Mutating a minibinder against Hcp

The target is the type VI secretion system tube protein Hcp.

Target sequence: MAFKVEWGTEQIVYQTDAYGGSDADISGTTGVDSDVVDLATNGYHGAMVMIKATFPASPTDDLNFSTKYSNSSTFDGDEEEQQPAGQIEKKDGGERIYTYFVGLCKYFKVHLEASGSTDSIDVEVRVTPYRLTTS

Starting binder sequence: SESPREQIEKLLEEIHQELIRMIEFYRNGKPFEEPVERLLSLWEELSREFKLKDIPVPKRKPGESAIDIAREIFANMFPAFLELVRELNQ

Structure prediction before any mutation:
């Protein structure tokens, strides 16, 4: 078979303390952006994104996410929040895991916000880039 | 005549090449609507001939931007494509 998908090194782009990082818990509807993923320098065609979210007991808020795209490393006014976007439904004192794919950009980042201002949500976002190759 | 596996492999090879073309055209600032349209057509053929996944990438309305359609391809079509490639590469 003459074609393959090659996976690159996984990168953590957001990680709160419950996941071993130092990023702030997700709270409120303003939101935060993850670190930027660079697909261009090493010739990656896209990436798989994994979002892990841990909710408090008796939660009120869901986790909302979106994907910001750019062909500029500085995201200098040409970025857009587009699909994939969605809501990760709260789970009483529990964890949700969501996975999606990104392509057609040189750079992207994940935007994360809560559906309200009541809860603090712990989040980890991991990104594994890929190349489409022939062998 | 070709076996069903051989027919699937040919369609997947064409899809693979058009994915690369779409990405390369986009990154170089070139119009990429042609590879997008080919990907939708190839995926439709693959899904119809082999009754794959019950959520195919739908045709988009005229006037929708090529980038929006391409990102829908990655959201809906690409996970199924990866699964098929993984099965064939066992």
């Amino acid at each position: 078979m003459a074609f393959k998908v090659e996976w690159g090194t996984e990168q953590i782009v957001y990680q709160t303390d419950a996941y071993g990082g130092s990023d702030a818990d997700i709270s409120g509807t303003t939101g935060v952006d993850s670190d930027v993923v660079d697909l261009a320098t090493n010739g990656y065609h896209g990436a798989m994104v994994m979002i892990k979210a841990t909710f408090p007991a008796s939660p009120t808020d869901d986790l909302n996410f979106s994907t910001k795209y750019s062909n500029s490393s500085t995201f200098d006014g040409d970025e857009e929040e587009q699909q994939p976007a969605g809501q990760i439904e709260k789970k009483d004192g529990g964890e949700r895991i969501y996975t999606y794919f990104v392509g057609l950009c040189k750079y992207f980042k994940v935007h994360l916000e809560a559906s309200g201002s009541t809860d603090s949500i712990d989040v980890e976002v991991r990104v594994t880039p890929y190349r489409l190759t022939t062998s | 005549s070709e076996s069903p596996r051989e027919q699937i492999e040919k369609l997947l090879e064409e899809i693979h090449q058009e994915l690369i073309r779409m990405i390369e055209f986009y990154r170089n600032g070139k119009p990429f609507e042609e590879p997008v349209e080919r990907l939708l057509s190839l995926w439709e053929e693959l899904s119809r001939e082999f009754k794959l996944k019950d959520i195919p990438v739908p045709k988009r309305k005229p006037g929708e931007s090529a980038i929006d359609i391409a990102r829908e391809i990655f959201a809906n079509m690409f996970p199924a494509f990866l699964e098929l490639v993984r099965e064939l590469n066992q």

All structures and binding changes here are computed predictions, not measurements.

1. Ile23Met/Pro79Ser has a strongly negative predicted binding outlook against the parent, meaning the best design so far, here the starting binder. In the parent, Ile23 on helix 1 rests against Hcp His45, and Pro79 on helix 3 against Hcp Phe101. The candidate has no reliable bound structure, so the flexible methionine and the polar serine both remain suspects. Neither is kept.

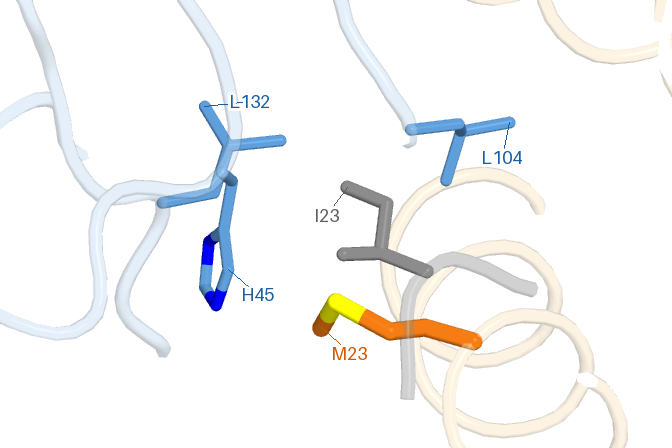
Ile23Met beside Hcp His45, Leu104 and Leu132, with the old side chain gray, the new one orange and the target's residues blue. Throughout, dashed lines are the polar contacts of just the one model drawn; the text goes by what most predictions agree on, which may be fewer bonds.

2. The binder bearing Gln17Met/Ile23Pro is predicted to stick to Hcp worse than the parent, and is dropped. Binder position 17 makes no lasting contact either way, while Pro23 still meets Hcp His45 and adds Hcp Leu104. Those contacts don't explain the decline, but proline lacks a backbone NH and may strain helix 1.

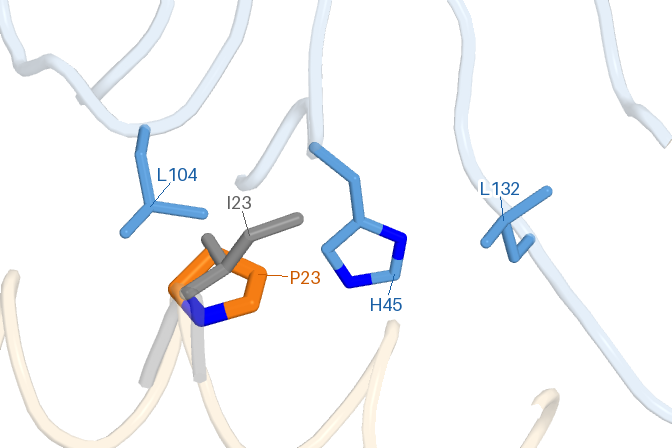
Ile23Pro with Hcp His45, Leu104 and Leu132.

3. Here is the call for Ile23Pro/Arg71Lys: predicted binding is sharply down, so the parent stays. The original residues touch Hcp His45 and Tyr69 respectively, whereas the candidate cannot be placed with confidence. Proline did less harm in candidate 2, which hints that losing arginine's flat guanidinium group beside the target's tyrosine ring adds a cost.

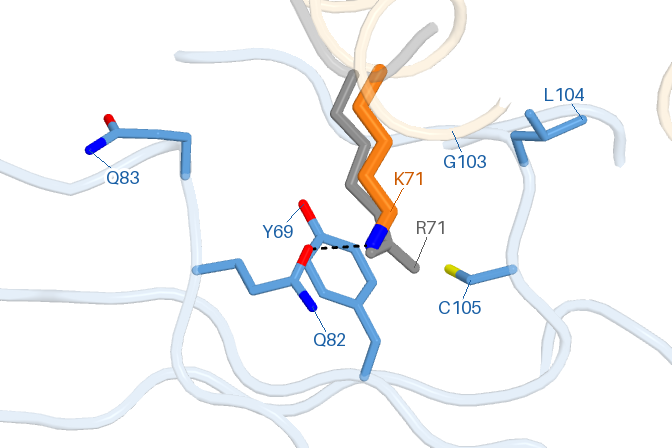
Arg71Lys near Hcp Tyr69, Gln82 and Leu104.

4. Under Phe74His/Pro79Tyr, the interface is expected to become weaker, and both mutations are discarded. On the parent's helix 3, Phe74 covers Hcp Gly103 and Leu104, and Pro79 meets Hcp Phe101. A more polar ring at 74 or extra bulk at 79 could upset this hydrophobic patch, but there is no dependable model of the complex to check.

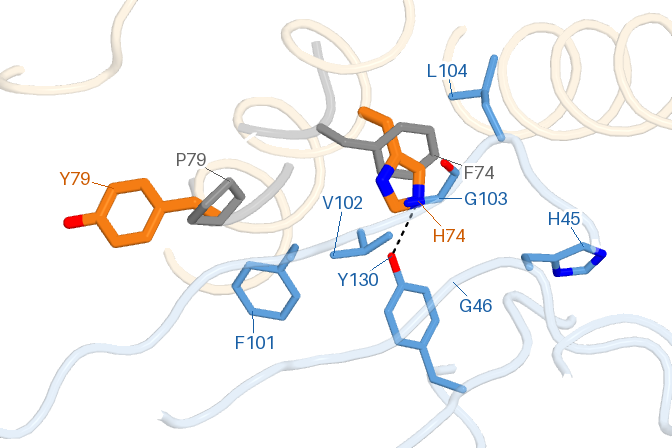
Phe74His/Pro79Tyr with Hcp Phe101, Gly103, Leu104 and Tyr130.

5. For Leu12Glu/Asp68Glu, the computed binding outlook is negative, and the parent stands. Binder position 12 still touches Hcp Phe3, but its helix 1 neighbor Glu13 no longer does, and position 68 has no stable contact before or after. Swapping leucine for a carboxylate against an aromatic ring is the likelier problem, despite a new contact between binder His16 and Hcp Thr134.

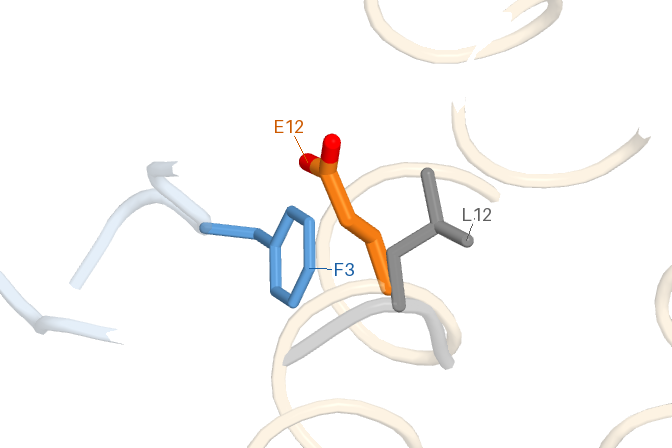
Leu12Glu beside Hcp Phe3.

6. The binder bearing Tyr26Gly/Phe74Leu is predicted to hold on about as well as the parent, which stays. Leu74 keeps the contacts with Hcp Gly103 and Leu104, suggesting that an aliphatic side chain can serve there. Gly26 only grazes Hcp Leu104, where tyrosine lay across both it and Cys105. Binder Arg27 trades its hydrogen bond to the Hcp Cys105 backbone for one to Hcp Leu39.

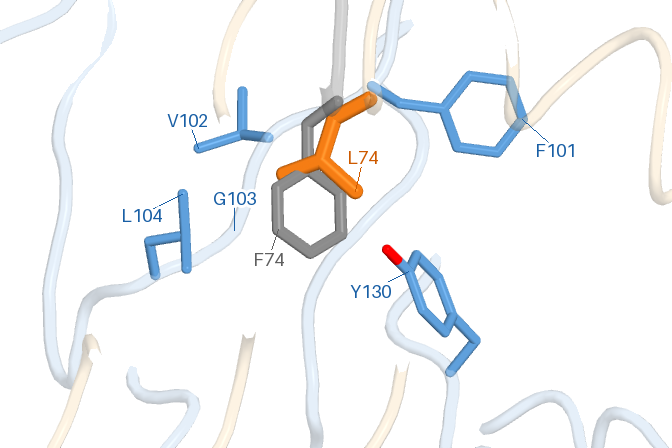
Phe74Leu with Hcp Gly103, Leu104 and Tyr130.

7. The call for Arg27Met/Phe78Tyr is that modelled binding is far down, and the pair is rejected. The parent's Arg27 hydrogen-bonds to the backbone of Hcp Tyr44 and Cys105, while its Phe78 sits among Hcp Phe101, Tyr130 and Leu132. Methionine cannot make those bonds, and tyrosine brings a hydroxyl to a greasy site. With no trustworthy bound structure, either could be responsible.

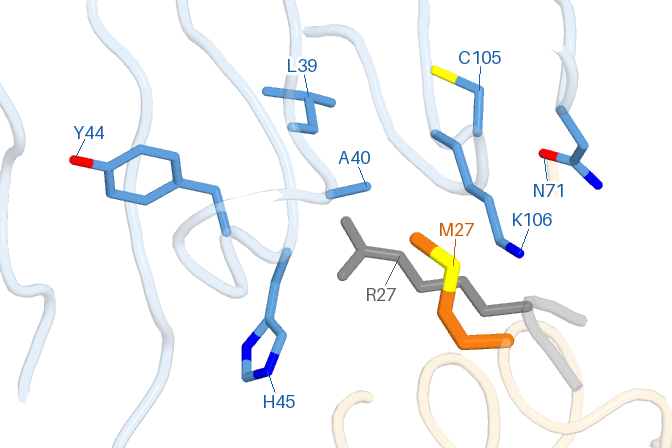
Arg27Met near Hcp Tyr44, Cys105 and Lys106.

8. Under His16Phe/Ile23Val, the predicted interface becomes neither stronger nor weaker, so the parent is unchanged. On helix 1, His16 touches Hcp Phe3, Leu132 and Thr133, and hydrogen-bonds to that threonine's backbone. Phe16 gives up the bond but also reaches Hcp Lys4, Val5 and Thr134, perhaps an even trade. The smaller Val23 still meets Hcp His45.

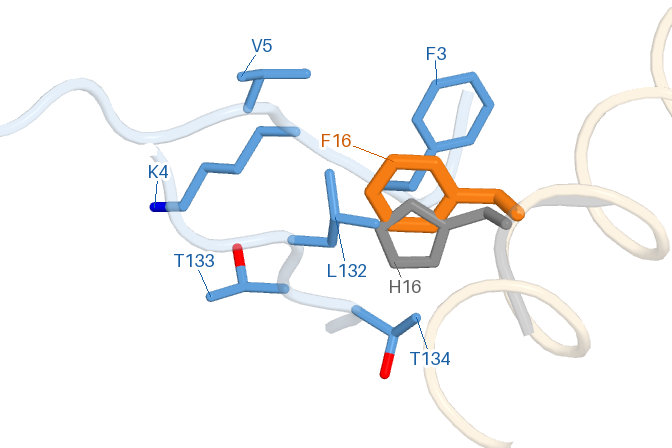
His16Phe among Hcp Phe3, Lys4, Val5 and Leu132 to Thr134.

9. Ser3Thr/His16Phe has a neutral predicted binding outlook and is not adopted. Binder position 3 lies in a loop with no regular contact with the target, making this nearly a test of Phe16 alone. The ring again adds Hcp Lys4 and Thr134 at the price of the hydrogen bond, so touching more residues need not mean a better design.

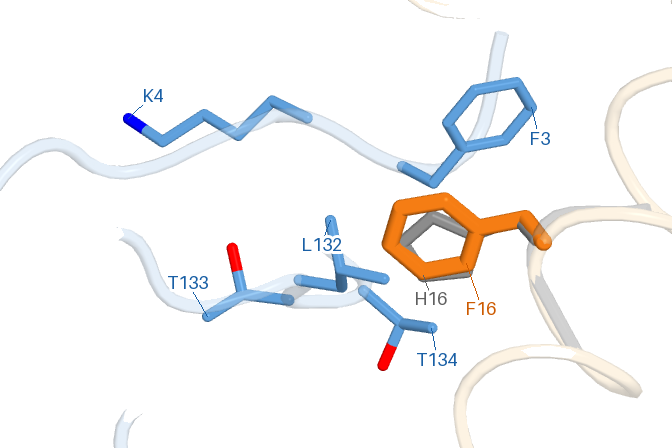
His16Phe with Hcp Phe3, Lys4 and Leu132 to Thr134.

10. The binder bearing His16Ser/Tyr26Met is expected to stick worse than the parent, and is set aside. It loses two helix 1 rings, one against Hcp Phe3, Leu132 and Thr133, the other against Hcp Leu104 and Cys105, and its placement becomes uncertain. Since position 26 tolerated glycine in candidate 6, serine may offer too little surface at 16, though neither mutation is isolated.

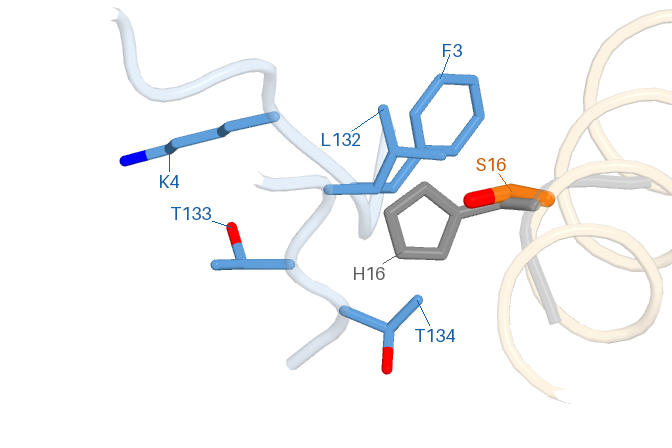
His16Ser near Hcp Phe3, Leu132 and Thr133.

11. Here is the call for Leu19Lys/Arg71Tyr: computed binding is steeply down, and neither mutation is kept. The parent's Leu19 leans on Hcp Leu132, and its Arg71 on Hcp Tyr69. No convincing complex emerges for the candidate. Burying a charge against leucine is plausibly expensive, and a rigid ring may fit poorly where arginine could bend.

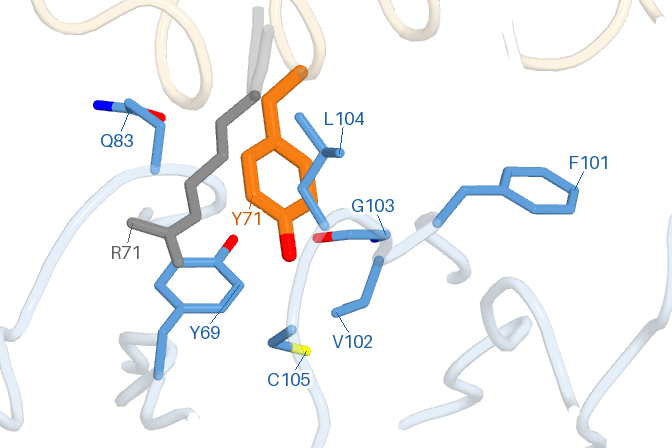
Arg71Tyr, overlaid on the parent's pose, near Hcp Tyr69, Gln83 and Leu104.

12. Under Ile20Tyr/Phe78Asp, the interface is predicted to become much weaker, so the parent remains. Both original residues touch Hcp Leu132, and binder Phe78 also meets Hcp Phe101 and Tyr130. The new contacts cannot be read reliably. A short, charged aspartate seems badly suited to that hydrophobic cluster, although the bulkier Tyr20 may contribute.

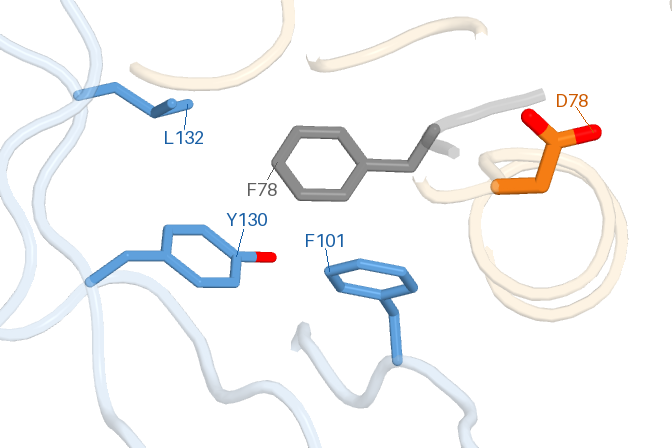
Phe78Asp, overlaid on the parent's pose, with Hcp Phe101, Tyr130 and Leu132.

13. For Tyr26Phe/Phe78Met, the modelled binding outlook is neutral, and the parent is retained. Binder Phe26 keeps Hcp Leu104 but loses Cys105, while binder Met78 keeps Hcp Phe101 and Tyr130 but loses Leu132. Taken with candidates 7 and 12, this suggests that being nonpolar matters more than being aromatic at position 78.

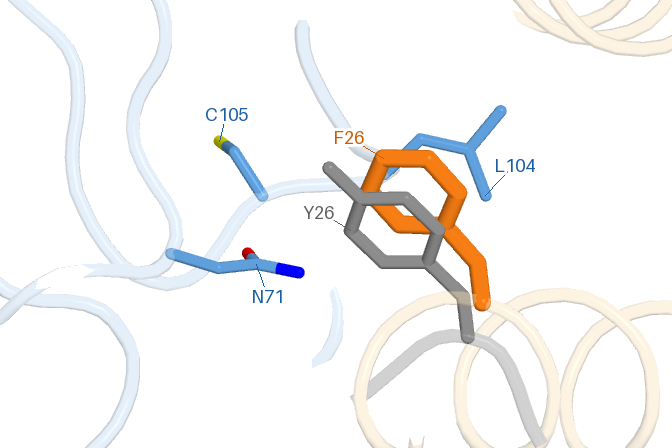
Tyr26Phe beside Hcp Asn71, Leu104 and Cys105.

14. The binder bearing Glu13Met/Ile23Val is predicted to stick better than the parent, and replaces it. On helix 1, Met13 keeps glutamate's contact with Hcp Phe3 and extends to Hcp Ala2, while Val23 stays on Hcp His45. A nonpolar chain plausibly suits the target's hydrophobic N-terminal residues better than a charge. Val23 was part of a neutral pair in candidate 8, but the gain here belongs to the combination.

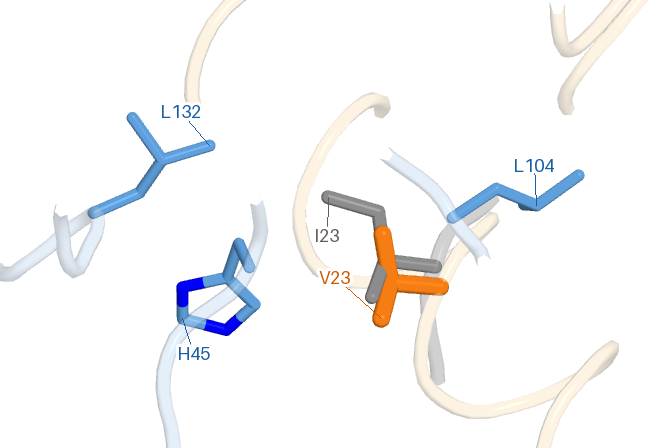
Ile23Val with Hcp His45, Leu104 and Leu132.

15. The call for His16Thr/Val23Ile is that predicted binding is flat against the new parent, which stays. Thr16 touches only Hcp Phe3 and Thr134, losing histidine's hydrogen bonds to the Hcp Lys4 and Thr133 backbone. Binder Gln17 and Ile20 pick up Hcp Thr134 and Thr133 respectively, which may compensate. Restored Ile23 meets Hcp His45 just as valine does.

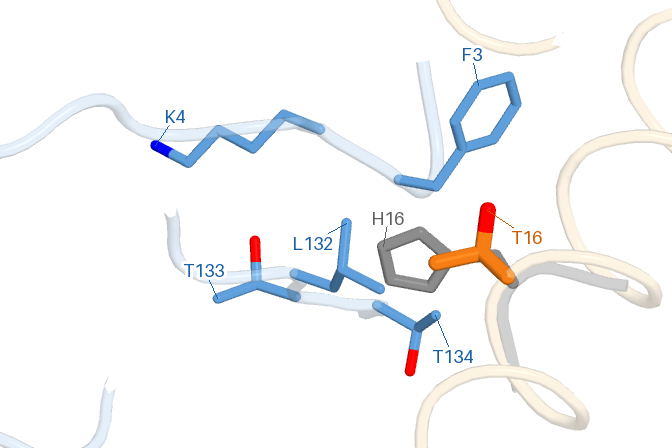
His16Thr near Hcp Phe3, Lys4, Thr133 and Thr134.

16. Under His16Phe/Ala70Gly, the interface is expected to become stronger, and this candidate becomes the parent. Phe16 exchanges hydrogen bonds for broad coverage of Hcp Phe3, Lys4 and Leu132 to Thr134. On helix 3, Gly70 largely gives up alanine's contact with Hcp Leu104, whose backbone now bonds to binder Arg71 instead of Arg27. Removing the methyl may allow that shift. Phe16 brought no evident gain in earlier pairs, so its context probably matters.

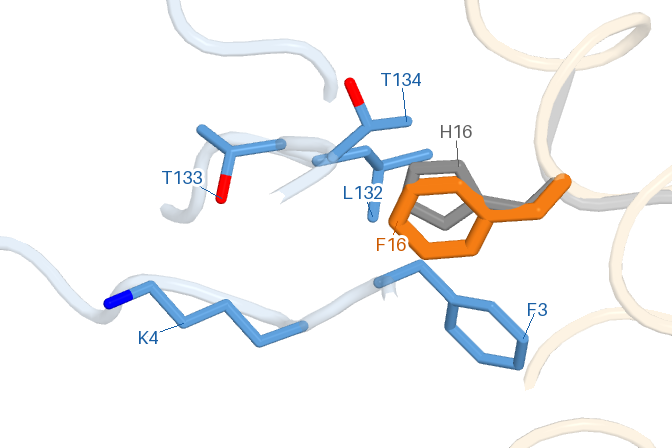
His16Phe against Hcp Phe3, Lys4 and Leu132 to Thr134.

17. Gln17Glu/Arg27Trp has a positive predicted binding outlook, and both helix 1 mutations are carried forward. In this parent, Arg27 offers a hydrogen bond to the Hcp Tyr44 backbone, whereas Trp27 lies across Hcp Gly43, Tyr44 and His45. The broad indole surface may be worth more than that bond. Glu17 merely brushes Hcp Thr134, where glutamine had no persistent contact, but a contribution cannot be excluded.

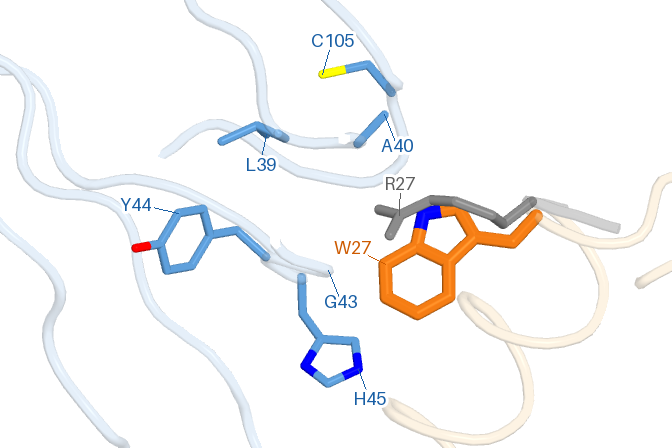
Arg27Trp with Hcp Gly43, Tyr44 and His45.

18. The binder bearing Leu19Gln/Phe78Met is predicted to stick far worse than the parent, and is dropped. Gln19 still touches Hcp Leu132, but with a polar side chain, and Met78 loses that same leucine. Binder Trp27, Phe32 and Phe81 also lose Hcp His45, Leu104 and Phe3 respectively, despite some gains elsewhere. Met78 was tolerated in candidate 13, which points to Gln19 or to disturbing both partners of Hcp Leu132 at once.

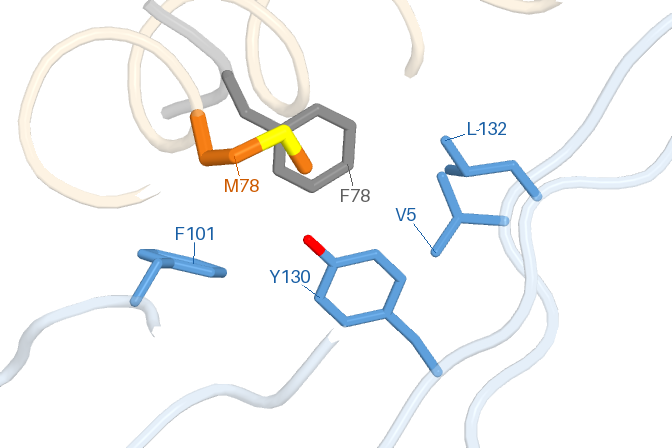
Phe78Met among Hcp Val5, Phe101, Tyr130 and Leu132.

The best design overall is candidate 17, which carries Glu13Met/His16Phe/Gln17Glu/Ile23Val/Arg27Trp/Ala70Gly. Its interface is confidently modelled, and its predicted binding is far better than the starting binder's.

Final sequence: SESPREQIEKLLMEIFEELIRMVEFYWNGKPFEEPVERLLSLWEELSREFKLKDIPVPKRKPGESAIDIGREIFANMFPAFLELVRELNQ

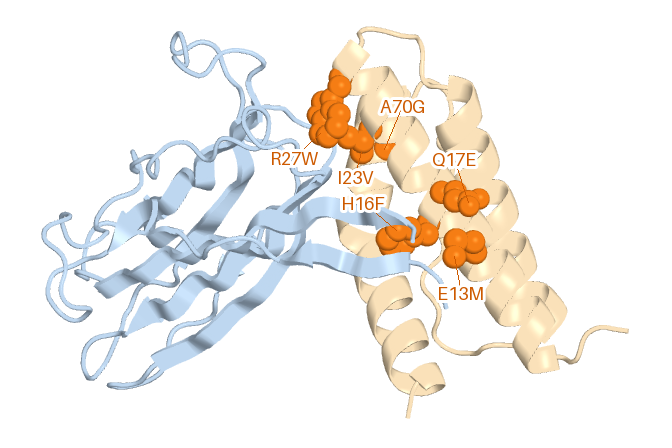
The final complex, with Hcp pale blue, the binder pale orange and the side chains that differ from the start as orange spheres.

For Hcp, the predictions favor a mostly hydrophobic face built from binder helices 1 and 3. At its center, binder Leu19, Ile20 and Phe78 surround Hcp Leu132, with Phe78 also reaching Hcp Phe101 and Tyr130. To one side, nonpolar residues at binder positions 12, 13 and 16 (leucine, methionine and phenylalanine) cover Hcp Phe3, although histidine and threonine are also tolerated at 16.

On the other side, they favor valine or isoleucine at binder position 23 against Hcp His45, and tryptophan at 27 over Hcp Gly43 to His45, seen only together with Glu17. Around Hcp Leu104, they favor phenylalanine or leucine at binder position 74 and a hydrogen-bonding Arg71 next to Gly70. Binder position 26 looks more forgiving.

The predictions argue against charged or polar residues at binder positions 12, 19 and 78, proline at 23, and replacing Arg71 or Pro79. Because every candidate changes two residues, each of these preferences is an inference from pairs.